The target is a DUF5376 family protein from Pseudomonadota.

Target sequence: MEIKFTTRFVEVWHKRIHDIEFEYNTEPINALYCYLRELSYNLEFAKEILSQLDSNKLFDIDFSSSYWGVDITDDKFKIYSLMDENDTENQTTLTKHEFRTVIFEWIAFLKNPPNEGYEKLVSMN

Starting binder sequence: MNPIDKFMDFFRKELKQINSPEEKAKYILDSIDRLEKAFEESKDKKERRQIILAITVLSLLYYELVN

The predicted pose of the binder on its target:
């Protein structure tokens, strides 16, 4: 799966923000989109997640955002709605490698200003 | 138009009618509260997913307002 990190102008706030585009926009909700967008407002938490992923220790923090949980089972990272945990159509499951890749690249993308034309394609394979 | 952009456009239009940042914040939090109550009463899966998405969008707009 490919993800495009990009920017978008928000007219209400008269400012440009970091944003994410997926090739498939027919799904009603994308858990990964919402999760990454919430992380953009808590970059220190995102960096701590990456640090935990790169350690050989047991994960000792909860990776969940305000509205989106992360369930870790073996090599699977399931992002799900904390409001409706059993709705599988409102979930995204990634391997550890895929989850680390997207978190690493999102952190790197967030470190630069959200200027017009600022984009990056990220492959999760 | 993806569902996220649809909710963003709707709430942007509502927020433009509100002048003060404090009243914008109150509108967002009140809207989240109303949607959480609607979610508790909803039996339709598609409606529930739309409510969850709307709440997430509102929380993102709140973060943008206060940061």
């Amino acid at each position: 799966m490919e993800i495009k990190f990009t920017t978008r102008f928000v007219e209400v706030w008269h400012k440009r923000i970091h944003d994410i585009e997926f090739e498939y926009n027919t799904e009603p909700i994308n858990a990964l989109y919402c999760y990454l967008r919430e992380l953009s407002y808590n970059l220190e938490f995102a960096k701590e997640i990456l640090s935990q992923l790169d350690s050989n220790k047991l994960f000792d923090i909860d990776f969940s955002s305000s509205y989106w949980g992360v369930d870790i089972t073996d090599d699977k990272f399931k992002i799900y709605s904390l409001m409706d945990e059993n709705d599988t159509e409102n979930q995204t499951t990634l391997t550890k490698h895929e989850f680390r890749t997207v978190i690493f690249e999102w952190i790197a993308f967030l470190k630069n200003p959200p200027n017009e034309g600022y984009e990056k394609l990220v492959s999760m394979n | 138009m993806n569902p996220i952009d649809k909710f963003m456009d709707f709430f942007r239009k509502e927020l433009k009618q509100i002048n003060s940042p404090e009243e914008k914040a109150k509108y967002i939090l009140d809207s989240i509260d109303r949607l959480e109550k609607a979610f508790e009463e909803s039996k339709d899966k598609k409606e529930r997913r739309q409510i969850i998405l709307a709440i997430t969008v509102l929380s993102l707009l709140y973060y943008e307002l206060v940061n």

All structures and binding effects described here come from computation, not from measurement.

What happens when the binder's third helix takes the swap Leu60→Tyr?

Prediction: The swap is computed to be unfavorable. Leu60 lies against the target's Arg37, Glu38 and Tyr41, but with tyrosine the binder cannot be placed reliably, so its new contacts are unknown. The rigid ring may be a poor fit.

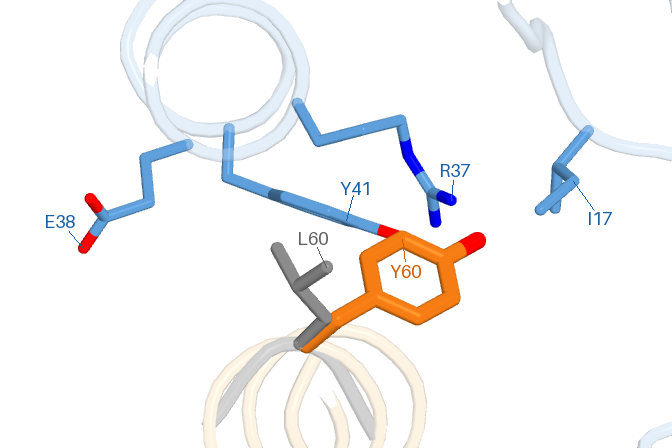
Leu60→Tyr, laid onto the earlier design's pose, near the target's Arg37, Glu38 and Tyr41, with the old side chain gray, the new one orange and target residues blue. Here and below, any dashes link polar atoms that lie close in one sampled model; the text goes by what most predictions agree on, which may be fewer bonds.

How does Leu60→Arg fare at the same position?

Prediction: This candidate comes out behind, again without a trustworthy pose. Arginine could pair with the target's Glu38, but it would also bring positive charge near the target's Arg37. The starting design remains the running best.

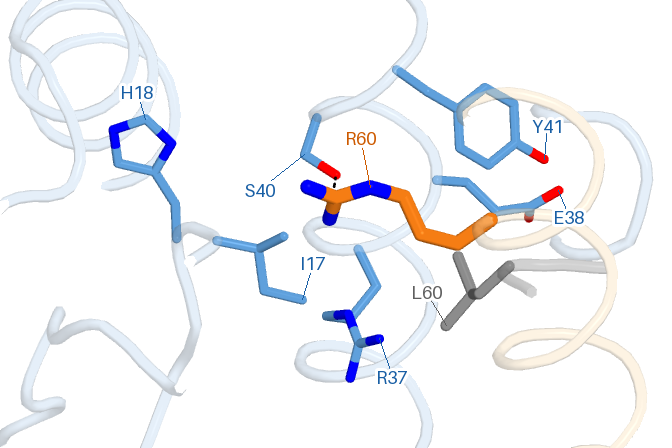
Leu60→Arg with the target's Arg37, Glu38 and Tyr41.

What does Ser59→Phe, one residue earlier, do?

Prediction: It is predicted to be helpful, and the candidate becomes the running best. Serine touches only the target's Tyr67, whereas phenylalanine also reaches Glu38 and Ser66, probably covering surface that the small side chain leaves open. Elsewhere, the binder's Lys16 gains a salt bridge to the target's Glu11.

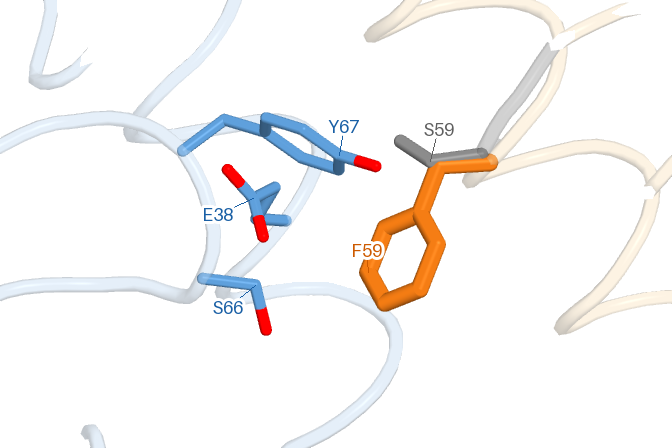
Ser59→Phe with the target's Glu38, Ser66 and Tyr67.

What about Ile52→Gly, earlier in the third helix?

Prediction: The candidate falls behind the running best. Isoleucine nestles against the target's Trp68, Ser81 and Met83, while glycine only grazes Met83. Removing the side chain likely leaves a gap in a largely hydrophobic patch, and glycine also tends to destabilize helices.

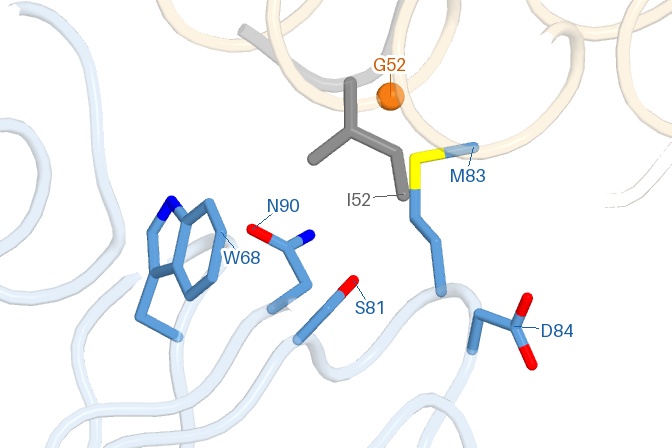
Ile52→Gly with the target's Trp68, Ser81 and Met83.

Where does Tyr63→Met leave the design?

Prediction: It comes out ahead and is carried forward. Both side chains rest on the target's Tyr41, though flexible methionine may fit more easily. The binder's Leu53 gains contact with the target's Ile29 and Trp68, and its Glu64 reaches Ile17. The binder also loses Lys16's salt bridge and Glu64's hydrogen bond to Tyr41, so no single contact clearly explains the gain.

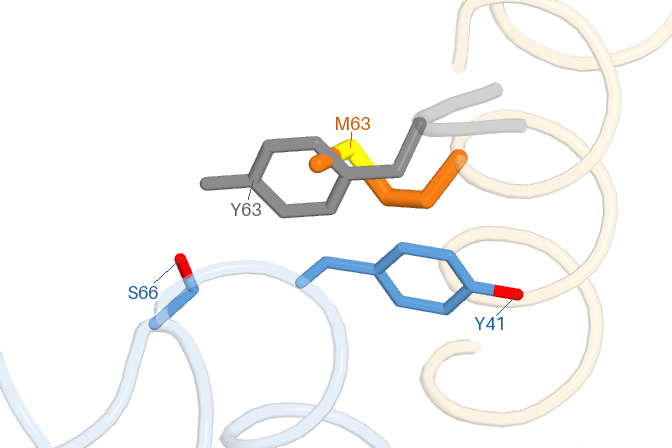
Tyr63→Met with the target's Tyr41 and Ser66.

What follows from Arg48→Phe + Leu65→Ile, at opposite ends of that helix?

Prediction: Together the swaps are computed to be unfavorable. Arg48 forms a salt bridge with the target's Asp84, which uncharged phenylalanine merely brushes. Ile65 stays against the target's Trp13, as leucine does. The lost charge pair is a plausible cause, but neither swap is tested alone.

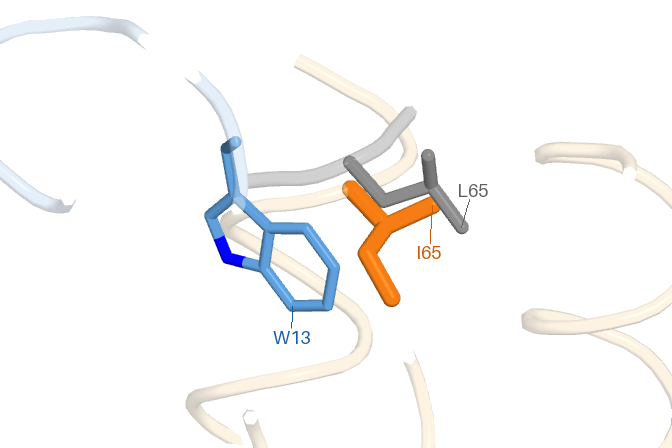
Leu65→Ile with the target's Trp13.

How does the binder respond to Phe39→Met + Leu60→Phe, in its second and third helices?

Prediction: The pair is predicted to be harmless but brings no clear gain, so it is not kept. Met39 preserves phenylalanine's contacts with the target's Met83 and Asp84. Phe60 keeps the target's Arg37 but trades Glu38 and Tyr41 for Cys34. The binder's Glu36 also gains a hydrogen bond to the target's Tyr67. Gains and losses may be cancelling.

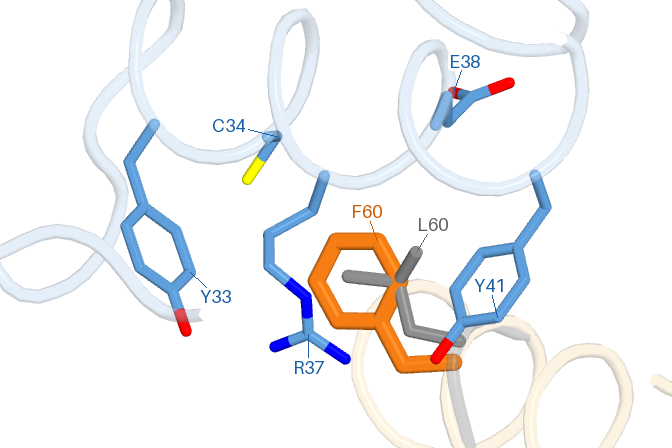
Leu60→Phe with the target's Cys34, Arg37, Glu38 and Tyr41.

What does Leu60→Tyr do now that the binder carries Phe59 and Met63?

Prediction: It comes out far behind. Tyrosine hydrogen-bonds to the backbone of the target's Cys34 and touches Cys34, Arg37 and Glu38, but loses Tyr41. The binder's Ile52 also leaves the target's Trp68 and Ser81. The ring seems to shift the helix, costing more than the new hydrogen bond returns.

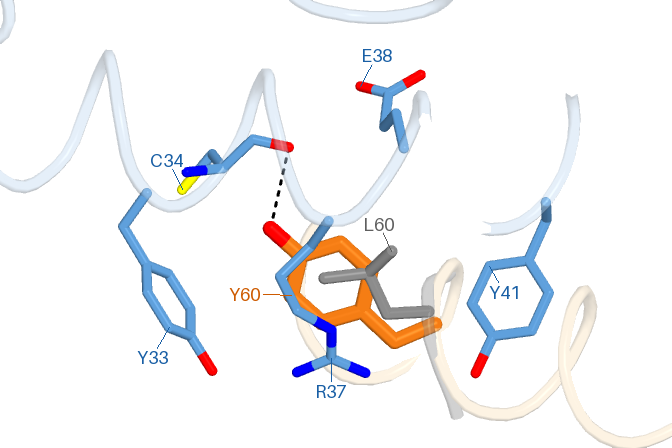
Leu60→Tyr with the target's Cys34, Arg37, Glu38 and Tyr41.

What is the effect of Phe59→Met?

Prediction: The swap is computed to be unfavorable. Methionine retains the target's Tyr67 but gives up Glu38 and Ser66. Being hydrophobic is apparently not enough here, and the breadth of the ring seems to matter.

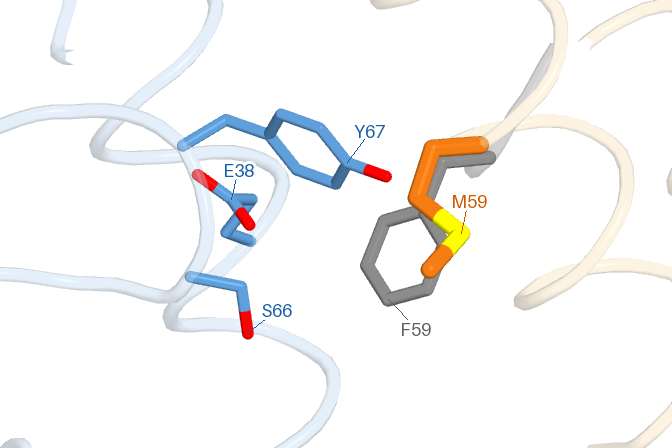
Phe59→Met with the target's Glu38, Ser66 and Tyr67.

What happens with Arg49→Ser + Ile52→Val, about a helical turn apart?

Prediction: The pair is computed to be favorable, giving a new running best. Arg49 has a salt bridge to the target's Asp87 and touches Glu89 and Asn90. Serine instead makes a hydrogen bond to Asp87 and a backbone hydrogen bond with Asn90. Val52 lets go of the target's Ser81 but, unlike glycine, still lies against Trp68 and Met83. Shorter side chains may let the helix settle closer, though the credit cannot be divided between them.

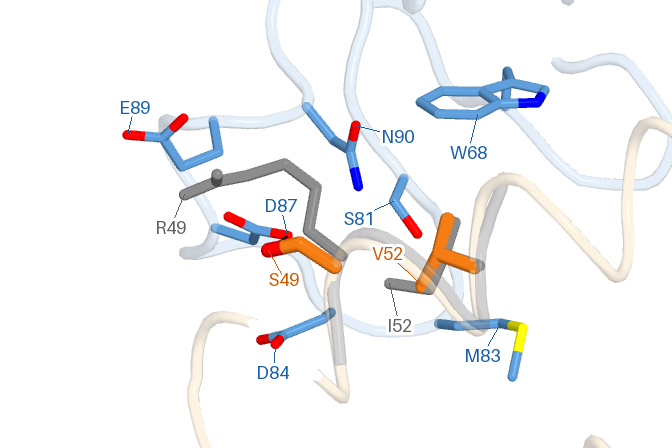
Arg49→Ser + Ile52→Val with the target's Trp68, Met83, Asp87 and Asn90.

How does Leu60→Phe fare by itself?

Prediction: In this background it is predicted to be harmful. The ring moves toward the target's Tyr33 and Cys34, keeping Arg37 but leaving Glu38 and Tyr41. The binder's Val52 loses the target's Trp68, and Ser49 loses its backbone hydrogen bond with Asn90. As with tyrosine, a ring here appears to disturb contacts farther along the helix.

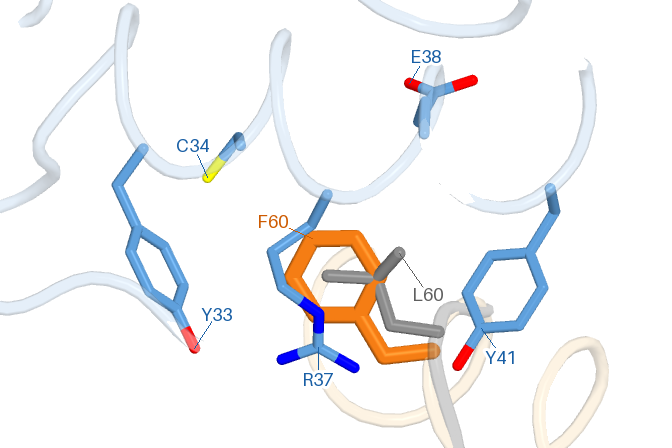
Leu60→Phe with the target's Tyr33, Cys34, Arg37, Glu38 and Tyr41.

What about Leu65→Met, near the binder's C-terminus?

Prediction: The candidate comes out about level, and leucine stays. Either side chain lies against the target's Trp13, which suggests that the exact shape of this hydrophobic partner matters little.

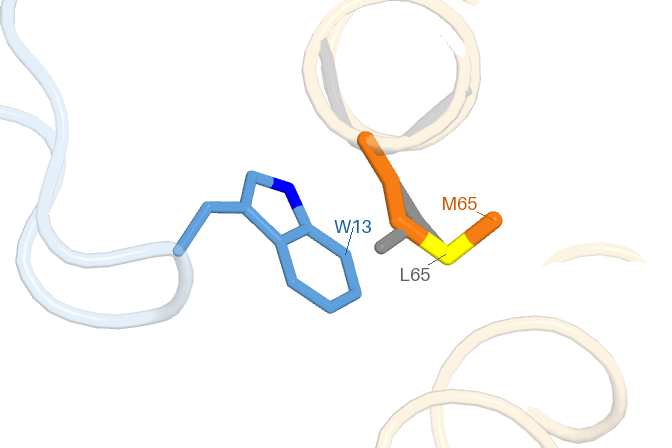
Leu65→Met with the target's Trp13.

Where do Arg48→Ile + Phe59→Leu take the design?

Prediction: Together they are computed to be strongly unfavorable. Ile48 scarcely reaches the target's Asp84 and cannot form arginine's salt bridge. Leu59, like methionine before it, keeps the target's Tyr67 but loses Glu38 and Ser66. Both losses may contribute, in unknown shares.

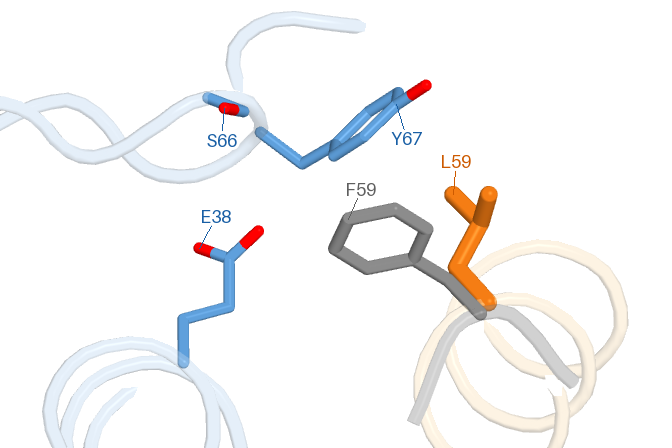
Phe59→Leu with the target's Glu38, Ser66 and Tyr67.

What does Leu53→Tyr do in the third helix?

Prediction: It is predicted to be very harmful. Leucine sits against the target's Trp68 and Asn90, whereas tyrosine leaves both for Ile29. The binder's Ser49 also loses its backbone hydrogen bond with Asn90. The larger side chain probably cannot fit the space that leucine occupies.

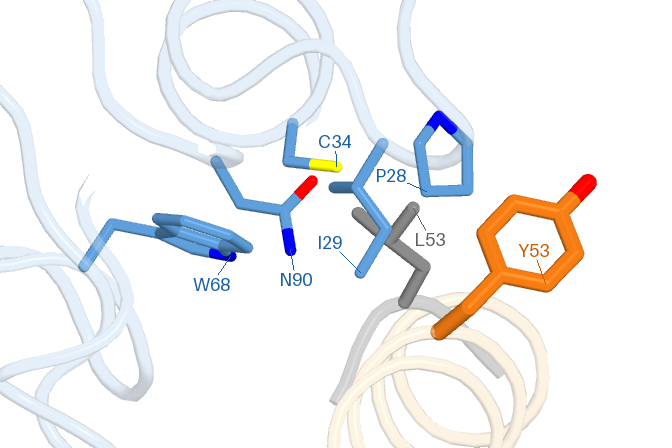
Leu53→Tyr with the target's Ile29, Trp68 and Asn90.

How does Thr56→Ser, the removal of a methyl group, turn out?

Prediction: This candidate comes out ahead and becomes the running best. Serine, just like threonine, touches the target's Cys34 and Trp68 and hydrogen-bonds to Trp68, so the contacts do not explain the gain. Dropping the methyl may ease crowding or suit the helix better.

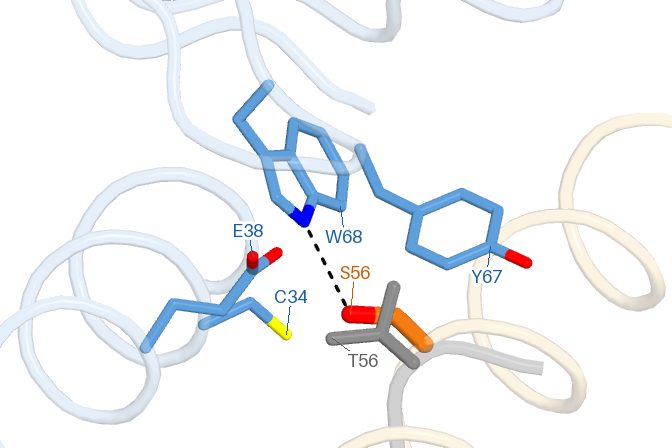
Thr56→Ser with the target's Cys34 and Trp68.

What happens with Glu64→Ser, late in the same helix?

Prediction: The swap is computed to be unfavorable. Serine keeps the hydrogen bond to the target's Trp13 and the backbone hydrogen bond with Lys15. However, it loses glutamate's salt bridge to the target's Arg37 and its packing against Trp13 and Ile17. Length and negative charge both seem useful here.

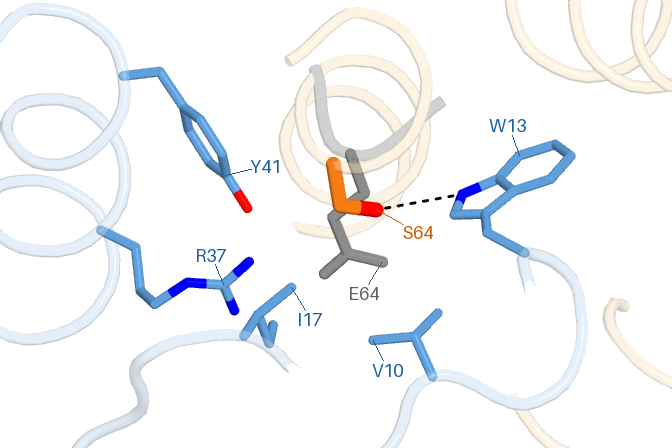
Glu64→Ser with the target's Trp13, Ile17 and Arg37.

What does the binder's first helix make of Met8→Phe?

Prediction: The swap is predicted to be harmless, with no real benefit, and is not carried forward. Methionine only skims the target's Tyr33 and Arg37, while phenylalanine makes fuller contact with Tyr33. Extra packing at this spot seems to count for little.

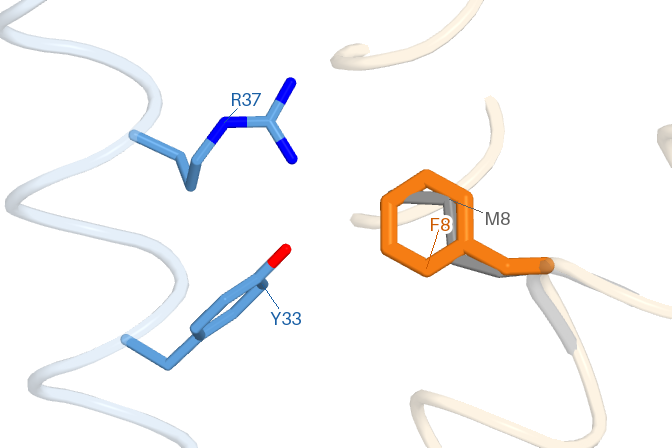
Met8→Phe with the target's Tyr33 and Arg37.

And Lys16→Tyr, farther along the first helix?

Prediction: It is computed to be about neutral, so lysine stays. Tyrosine keeps the contact with the target's Val12 but loses the salt bridge to Glu11. That bridge comes and goes among the candidates and probably contributes little.

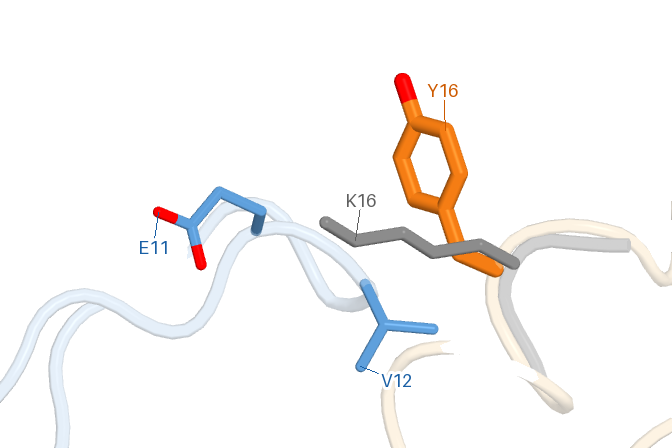
Lys16→Tyr with the target's Glu11 and Val12.

What comes of Phe59→Gln + Glu64→Lys?

Prediction: The candidate falls far behind, and its position on the target is too uncertain to read contacts from. Glutamine removes the ring that spans the target's Glu38, Ser66 and Tyr67, while lysine reverses the charge that pairs with the target's Arg37. Either could be costly, and their effects cannot be separated.

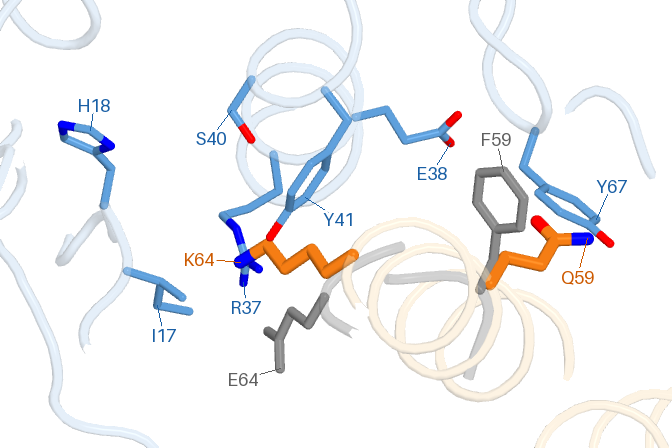
Phe59→Gln + Glu64→Lys, laid onto the earlier design's pose, with the target's Arg37, Glu38, Tyr41 and Tyr67.

The best design overall carries Arg49→Ser + Ile52→Val + Thr56→Ser + Ser59→Phe + Tyr63→Met. It comes out far ahead of the starting design in the prediction, and its interface is modelled with confidence.

Final binder sequence: MNPIDKFMDFFRKELKQINSPEEKAKYILDSIDRLEKAFEESKDKKERSQIVLAISVLFLLYMELVN

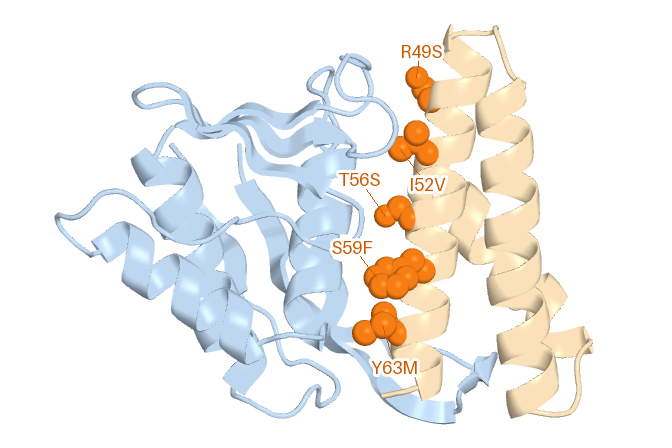
The whole final complex, with the target pale blue, the binder pale orange and the side chains that differ from the start as orange spheres.

What, then, does this target want from a binder?

The predictions favor an interface carried mainly by the binder's third helix. They favor phenylalanine at position 59, spread across the target's Glu38, Ser66 and Tyr67, but leucine at 60, against Arg37 and Glu38, and at 53, against Trp68 and Asn90. Position 52 does best with a compact hydrophobic side chain on the target's Trp68 and Met83, with valine favored in combination with a hydrogen-bonding serine at 49. Position 56 prefers a small hydroxyl-bearing residue beside Trp68, and 63 prefers methionine to tyrosine against Tyr41.

At the ends of this helix, the predictions favor keeping the binder's Glu64 opposite the target's Arg37 and, less certainly, its Arg48 opposite Asp84, since Arg48 is only ever replaced alongside another swap. Binder positions 8, 16 and 65 tolerate the single swaps tried. The predictions argue against rings at 53 or 60, arginine at 60, glycine at 52, and giving up either the ring at 59 or the long acidic side chain at 64.